# Antibody Fv variants against a DUF3052 domain-containing protein

Target, a DUF3052 domain-containing protein from Actinomycetota: MSVISKLQIKPGQSVVVLGKPDDVQLEIEAAGDAAAADAVLAFVTTSGDLLGTDAQAALAAARRDALAWVAYPKGGKLGTDLNRDTLAAALSERGVRPVRQVAIDDTWSALRFRPGD

Starting Fv, with heavy (HC) and light (LC) chains each numbered sequentially: VH: EVQLVQSGAEVKKPGASVKVSCKASGYSFTVLSIHWVRQAPGQGLEWIGGISTYNGEAKYRQKFQGRVTMTADTSTSTVYMELSSLRSEDTAVYYCARVSYIPYGENFAHILDVWGQGTLVTVSS VL: DVQVTQSPSSLSASVGDRVTITCRSSQSVTVSYGENDLSWYLHKPGKAPQLLIYEISNRASGVPDRFSGSGSGTDFTLTISSLQPEDFATYYCMQKYGGPYTFGQGTKVEIK

In silico complex, binder last:
Amino acid sequence: MSVISKLQIKPGQSVVVLGKPDDVQLEIEAAGDAAAADAVLAFVTTSGDLLGTDAQAALAAARRDALAWVAYPKGGKLGTDLNRDTLAAALSERGVRPVRQVAIDDTWSALRFRPGD
Amino acid sequence: EVQLVQSGAEVKKPGASVKVSCKASGYSFTVLSIHWVRQAPGQGLEWIGGISTYNGEAKYRQKFQGRVTMTADTSTSTVYMELSSLRSEDTAVYYCARVSYIPYGENFAHILDVWGQGTLVTVSS
Amino acid sequence: DVQVTQSPSSLSASVGDRVTITCRSSQSVTVSYGENDLSWYLHKPGKAPQLLIYEISNRASGVPDRFSGSGSGTDFTLTISSLQPEDFATYYCMQKYGGPYTFGQGTKVEIK
């Protein structure tokens, strides 16, 4: 199953990708304004990155119930202090709730968030 | 230890209001929403509504719309449910409950995992 | 919105019996995203409700093996394979569909 399909992105939807490392390959033509995008995918490496503008854009997308994904390194790779549970907990403090996890590649996973209940 | 501790039993007359408190401890209060469920004598469980402790936004079952107000006080880690224009059929045990997000495969289950001890509200003349 | 109906409303059974409780919802349960979940709760007099089963068939922590859940679509079953004295209680199925939580009317299990 393709990464686009795992991320639930449908043909014709606008996608904004934020903070993507150069060595991550996505078959996504990212363009446009994160505030209006149908999907936002933000890459974060550490819990400190959750305070940055990329994470804020993903949270705003989640709050308006767009396709909001936050990608983080698996298994402590890249020196991360994040995992599925710590990322879910940290962002749950900011008015969103976790709904799904998918693998992007061997290094990165992503969590989907929706508006907090 | 995660706990939800509710205020004590109340006796009210028809037409009055009641405000039940639910104090949370043992976790970050703003992370998980709090919901209210009641059980009238001889009846089943009935969901009343829930409140985001992050921003105070509440959603109510349609039946209670206009009579129920839920609020959250982050300084005391406490949620309140106020039910107005009480009727005898509002006699019930009122529970608060915390939502939890439980990982399951590639999904998260959203369940009511921690419950308060319940508050009996009696509405009688 | 969602309507959740249980059957039977009550039953009497002996210790060791196999007990089956059914739940039907007006809204099909899909297991995608966890936004549309069916769960089972136990409620004993004087105590708070307690989660037994989440996501149709997964036992909550500490729930004995004799409890199992199954089903798909609109029809679901809670089974107690060998009823124990501590199992007499009222059992509720609950569907989360979007924001609201909807409980069935309950099934009271009484020990003979």

All structures were modelled, and their effects on binding were computed rather than measured.

## CDR-L1 and the target's arginines

LC E35Y was predicted to leave the stability of the complex about the same. LC Glu35 had formed salt bridges with target Arg97 and Arg114, whereas the tyrosine only grazed them. A new hydrogen bond from the LC Gly34 backbone to target Arg97 may have offset the loss. The starting design remained the parent.

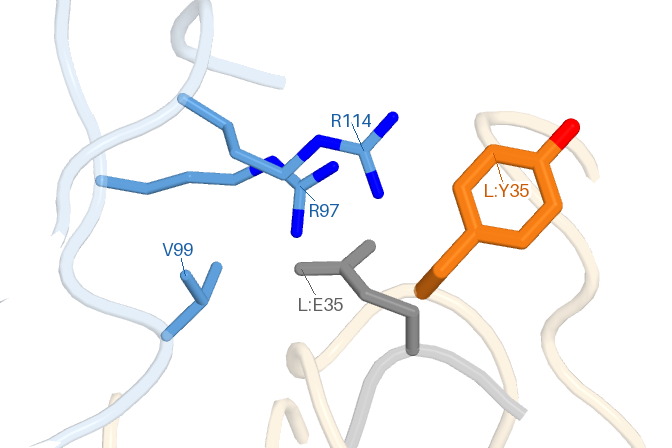
LC E35Y beside target Arg97, Val99 and Arg114, with the old side chain in gray, the new one in orange and target residues in blue. In every panel, a dashed line is a polar contact in that particular model; the discussion ignores those that don't recur across predictions.

The variant LC Y33T was predicted to destabilize the complex and was dropped. LC Tyr33 had hydrogen-bonded to target Gln8 and rested against both it and target Arg100. The threonine could not be placed reliably, but its short side chain probably lacked the reach for these contacts.

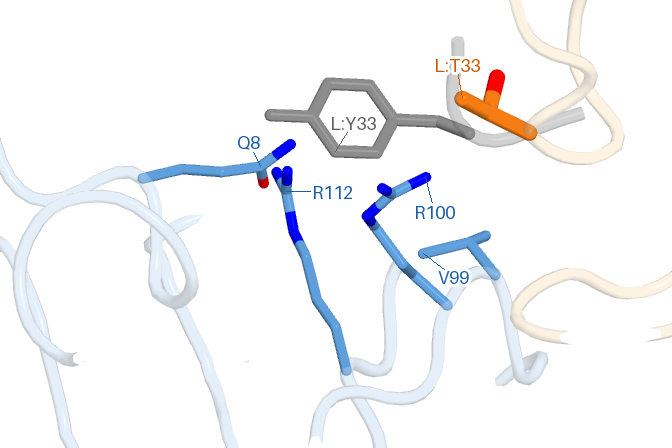
LC Y33T with target Gln8, Val99, Arg100 and Arg112.

## CDR-H3 and CDR-H2 across the helices and strands

Together, HC Y101R+F108R were predicted to destabilize the complex, so the parent stood. HC Tyr101 had lain against target Arg97 and Pro98, while HC Phe108 sat among target Arg84, Ala88, Pro98, Val99, Arg100 and Leu111. Neither new side chain had a dependable modelled position. Positive charge plausibly suited this nonpolar, arginine-edged patch poorly, although the cost could not be divided between the changes.

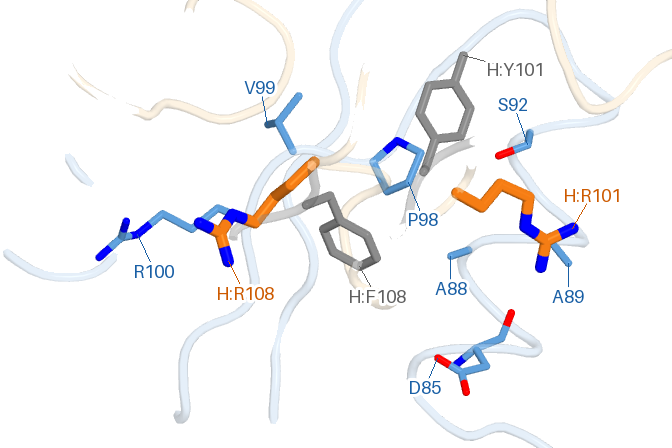
HC Y101R+F108R laid onto the parent's pose, with target Asp85, Ala88, Ser92, Pro98, Val99 and Arg100.

Destabilization was predicted for HC Y54T, which was set aside. In CDR-H2, the tyrosine had covered target Arg94 and Gly95, where a helix gives way to a loop. Glycine leaves the backbone accessible to a flat ring, and threonine likely could not cover the same surface, though its placement was uncertain.

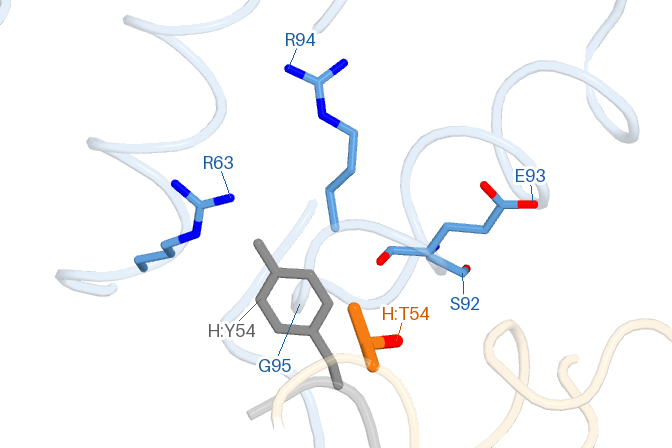
HC Y54T near target Arg63, Ser92, Glu93, Arg94 and Gly95.

HC P103F was predicted to stabilize the complex and became the parent. Proline had touched only target Arg84, while phenylalanine reached target Gln101 as well. HC Phe108 also gained a backbone-to-backbone hydrogen bond with target Val99. The broader ring probably suited the flat ends of arginine and glutamine, and removing proline's constraint may have let CDR-H3 settle against the strand.

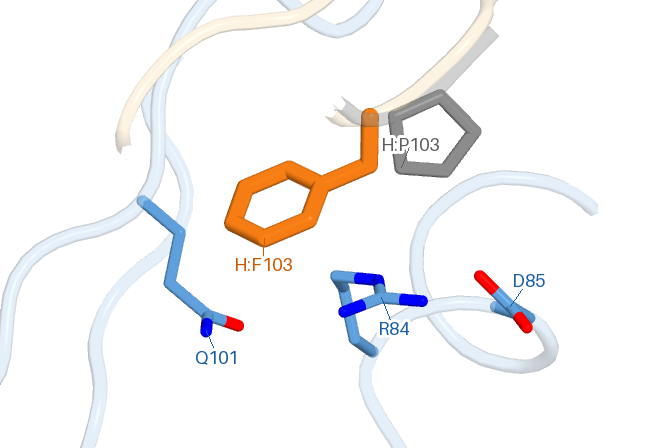
HC P103F with target Arg84, Asp85 and Gln101.

With HC F103Y+N107W, predicted stability was essentially unchanged, and neither change was kept. The tyrosine met target Arg84 and Gln101 just as phenylalanine had. HC Asn107 had only brushed target Val99 and Arg100 in this parent, and tryptophan leaned more fully on the arginine. The extra hydroxyl and bulk brought no evident net benefit.

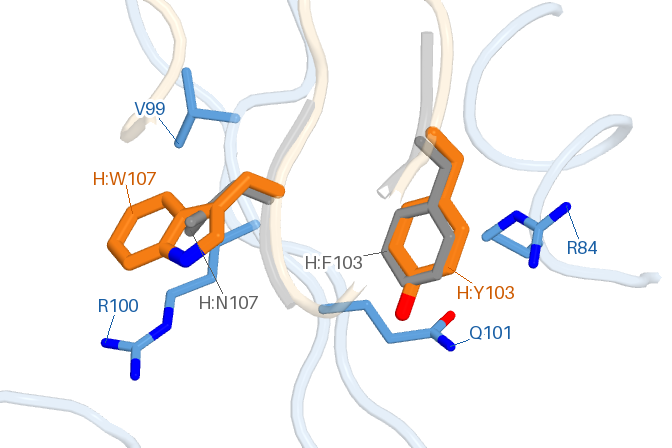
HC F103Y+N107W beside target Arg84, Val99, Arg100 and Gln101.

## The HC loops along the helical face

The pair HC S33L+Y54F was predicted to destabilize the complex and was discarded. Leucine pressed against target Asp117, which HC Ser33 had scarcely reached, and phenylalanine kept the tyrosine's contacts with target Glu93, Arg94 and Gly95. No lost contact explained the result. Crowding a carboxylate with a nonpolar group or removing the tyrosine hydroxyl could each have been responsible.

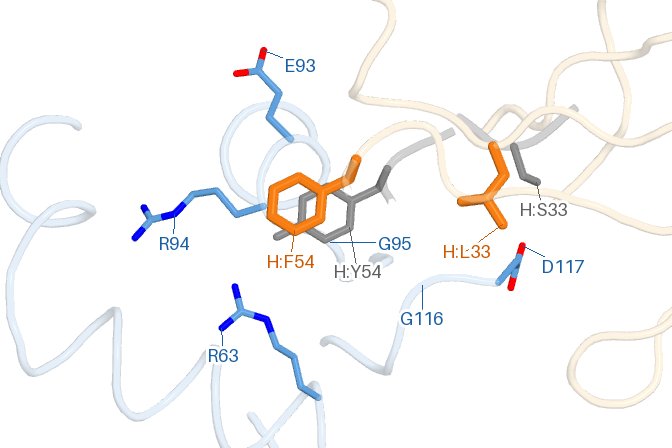
HC S33L+Y54F with target Arg63, Glu93, Arg94, Gly95 and Asp117.

On its own, HC V31L was predicted to destabilize the complex, and valine stayed. HC Val31 had sat against target Ser92 and Glu93; leucine kept the glutamate but exchanged the serine for target Ala89. The longer side chain may have been hard to accommodate so close to the helix.

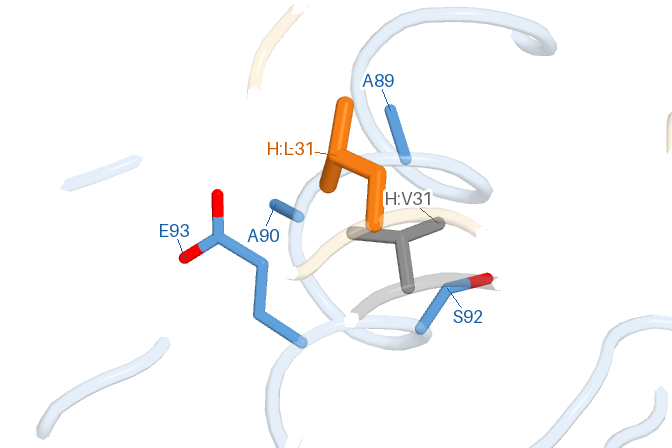
HC V31L against target Ala89, Ala90, Ser92 and Glu93.

HC Y54K+F103T was predicted to destabilize the complex severely and went no further. It removed the ring lying on target Glu93, Arg94 and Gly95 along with the ring on target Arg84 and Gln101. The model left both replacements poorly defined. Lost packing at separate sites, perhaps worsened by a lysine near target Arg94, was a likely cause.

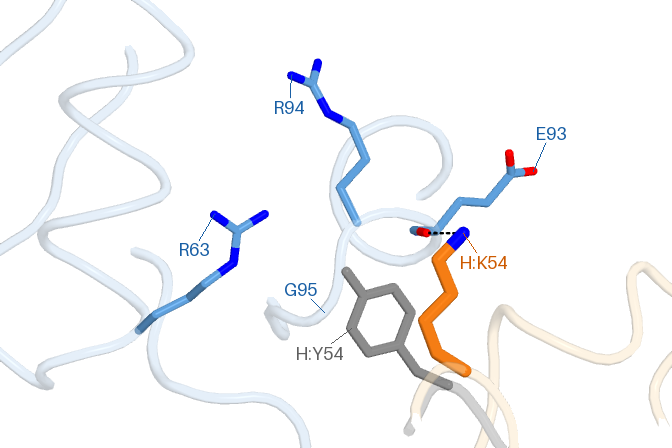
HC Y54K near target Arg63, Glu93, Arg94 and Gly95.

## The strand edge and its surroundings

For HC E106N + LC G99K, the prediction was a stabilized complex, and this variant became the parent. HC Asn106 gave up the glutamate's salt bridge to target Arg100 but preserved the main-chain hydrogen bond with target Gln101. In CDR-L3, Gly99 had made no consistent contact, whereas lysine came just within reach of target Asp117. Elsewhere, LC Tyr101 gained a hydrogen bond to that aspartate, and HC Tyr101 lost its packing against target Arg97. Better pairing around the aspartate may have outweighed the losses, but neither change was tested alone.

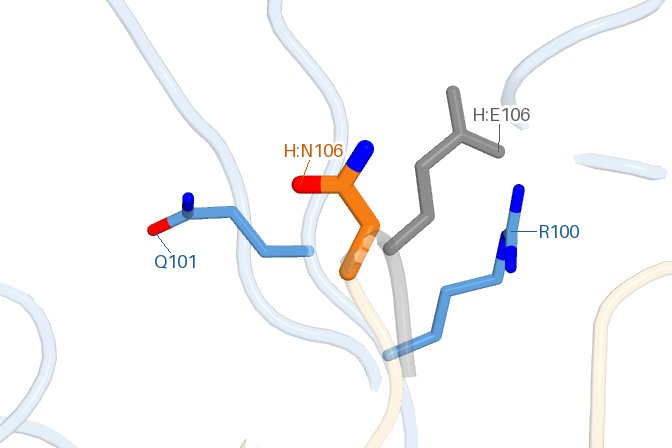
HC E106N with target Arg100 and Gln101.

A large destabilization was predicted for HC Y54I+F108L, and the parent was retained. HC Tyr54 had covered target Arg94 and Gly95. HC Phe108 had filled the patch around target Ala88, Pro98 and Leu111 while bonding through its backbone to target Val99. Neither replacement could be positioned with confidence. Since both were nonpolar, hydrophobicity alone seemed insufficient, and ring size or shape probably mattered at one or both sites.

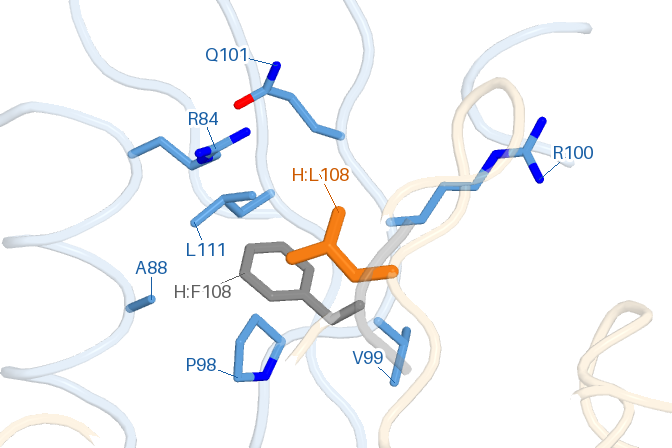
HC F108L among target Arg84, Ala88, Pro98, Val99, Arg100, Gln101 and Leu111.

HC N106D was predicted neither to stabilize nor to destabilize the complex appreciably, so asparagine remained. Both residues made the same backbone hydrogen bond with target Gln101, and restoring a negative charge did not restore the salt bridge to target Arg100. This position appeared to work mainly through its backbone.

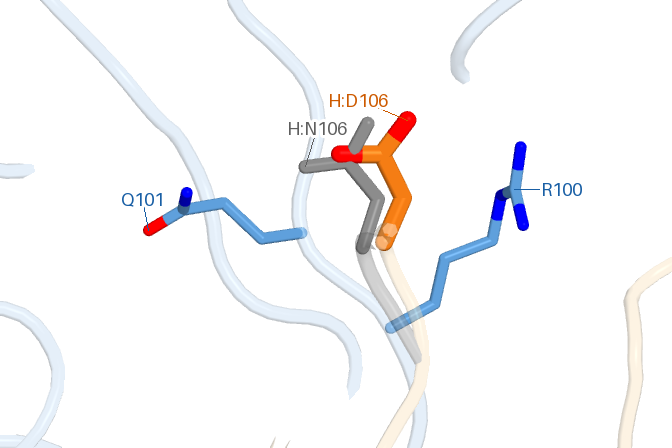
HC N106D beside target Arg100 and Gln101.

The change LC Y33D came out neutral for predicted stability and was not adopted. In this parent, LC Tyr33 rested only on target Arg100, without its earlier hydrogen bond to target Gln8. Aspartate made glancing contact with target Gln8, Arg100 and Arg112. Its charge may have compensated for the missing ring in a way threonine could not, or the tyrosine may simply have mattered less by then.

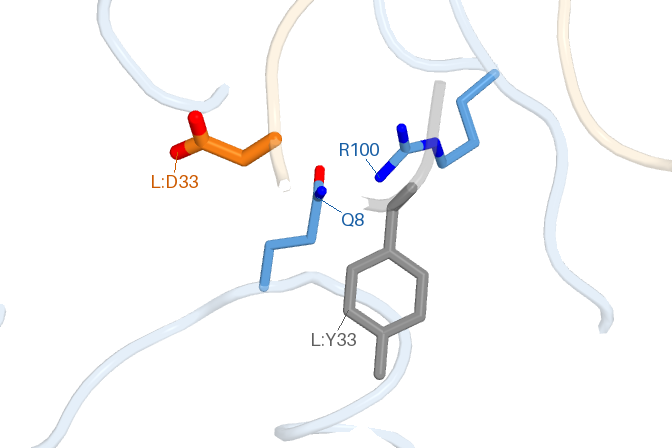
LC Y33D with target Gln8 and Arg100, the parent laid onto the variant's pose.

## CDR-H1 and target Glu93

HC V31A was predicted to stabilize the complex and was carried forward. Valine had contacted target Ser92 and Glu93, and alanine touched only the glutamate, so added contact did not account for the gain. Taken with the leucine result, this suggested that a small side chain let CDR-H1 sit more comfortably against the helix.

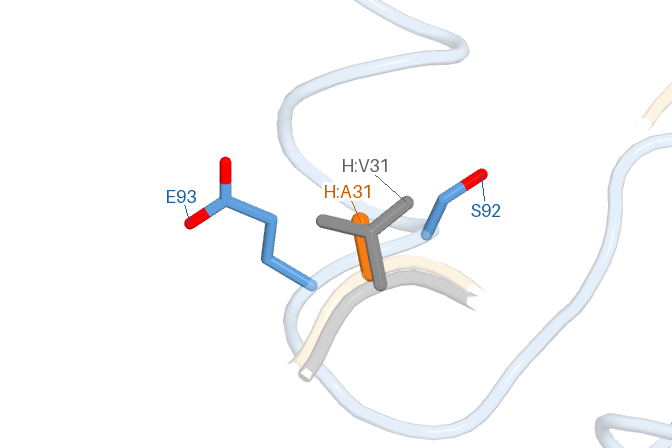
HC V31A against target Ser92 and Glu93.

Stabilization was predicted for HC S28T+T30R, which became the parent. HC Thr28 kept the serine's packing against target Glu93 but lost its hydrogen bond. HC Thr30 had skimmed target Ser92 and Glu93, and arginine skimmed only the serine. These contacts did not explain the improvement. Longer-range attraction between HC Arg30 and target Glu93 was possible, but neither change could be credited separately.

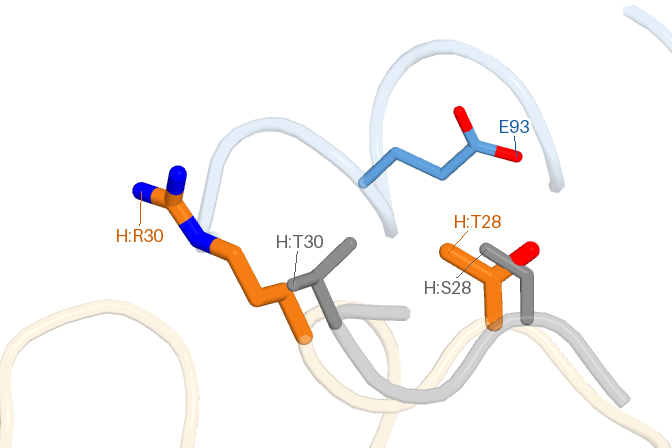
HC S28T+T30R near target Glu93.

HC T28H made little difference to predicted stability, and threonine was kept. Histidine maintained the packing against target Glu93 and added a hydrogen bond to it. An exposed glutamate already bonds well to water, which may be why the new bond brought no clear advantage.

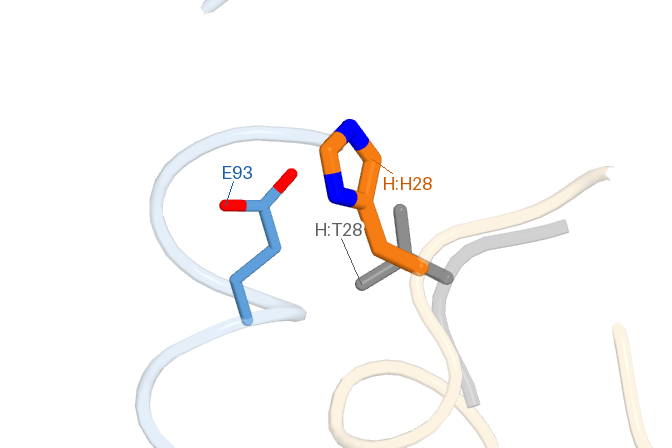
HC T28H with target Glu93.

## The whole interface

The best design combined HC S28T+T30R+V31A+P103F+E106N with LC G99K. It was predicted to form a far more stable complex than the starting Fv, and its interface was modelled with confidence.

Its sequence: VH: EVQLVQSGAEVKKPGASVKVSCKASGYTFRALSIHWVRQAPGQGLEWIGGISTYNGEAKYRQKFQGRVTMTADTSTSTVYMELSSLRSEDTAVYYCARVSYIFYGNNFAHILDVWGQGTLVTVSS VL: DVQVTQSPSSLSASVGDRVTITCRSSQSVTVSYGENDLSWYLHKPGKAPQLLIYEISNRASGVPDRFSGSGSGTDFTLTISSLQPEDFATYYCMQKYGKPYTFGQGTKVEIK

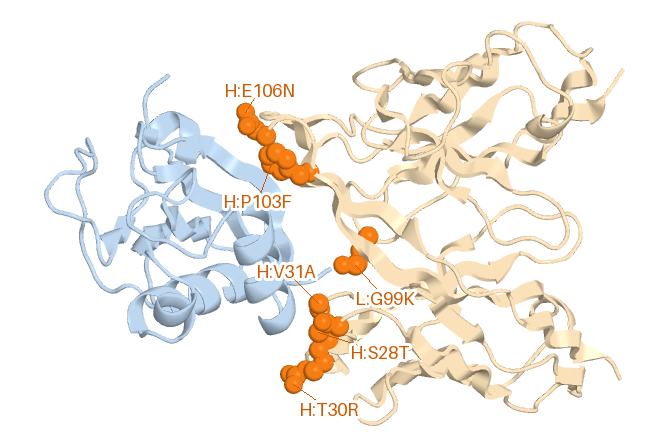
The whole final complex, with the target in pale blue, the binder in pale orange and side chains that differ from the start as orange spheres.

The predictions favored an interface built on aromatic rings. HC Phe108 occupied the central patch around target Ala88, Pro98, Val99 and Leu111, with HC Tyr101 alongside. HC Phe103 covered target Arg84 and Gln101, where tyrosine also seemed tolerated, and HC Tyr54 lay over target Arg94 and Gly95. Single changes supported the rings at HC 54 and 103, while the case for HC 101 and 108 rested on contacts and paired changes.

Polar contacts surrounded these rings. HC Asn106, Phe108 and His110 hydrogen-bonded to the backbone of the target strand, and asparagine or aspartate served about equally at HC 106. HC Asn107 and LC Tyr33 engaged target Arg100, with aspartate an acceptable substitute at LC 33. In the final model, target Asp117 formed a salt bridge with LC Lys99 and a hydrogen bond with LC Tyr101. Near target Glu93, the predictions favored a small residue at HC 31, and threonine or histidine at HC 28 in company with HC Arg30.

They disfavored leucine at HC 31, threonine at LC 33, the HC S33L+Y54F pair, and every variant that traded the HC interface rings for basic, small polar or aliphatic side chains. An extra hydrogen bond or salt bridge did not by itself ensure stronger predicted binding.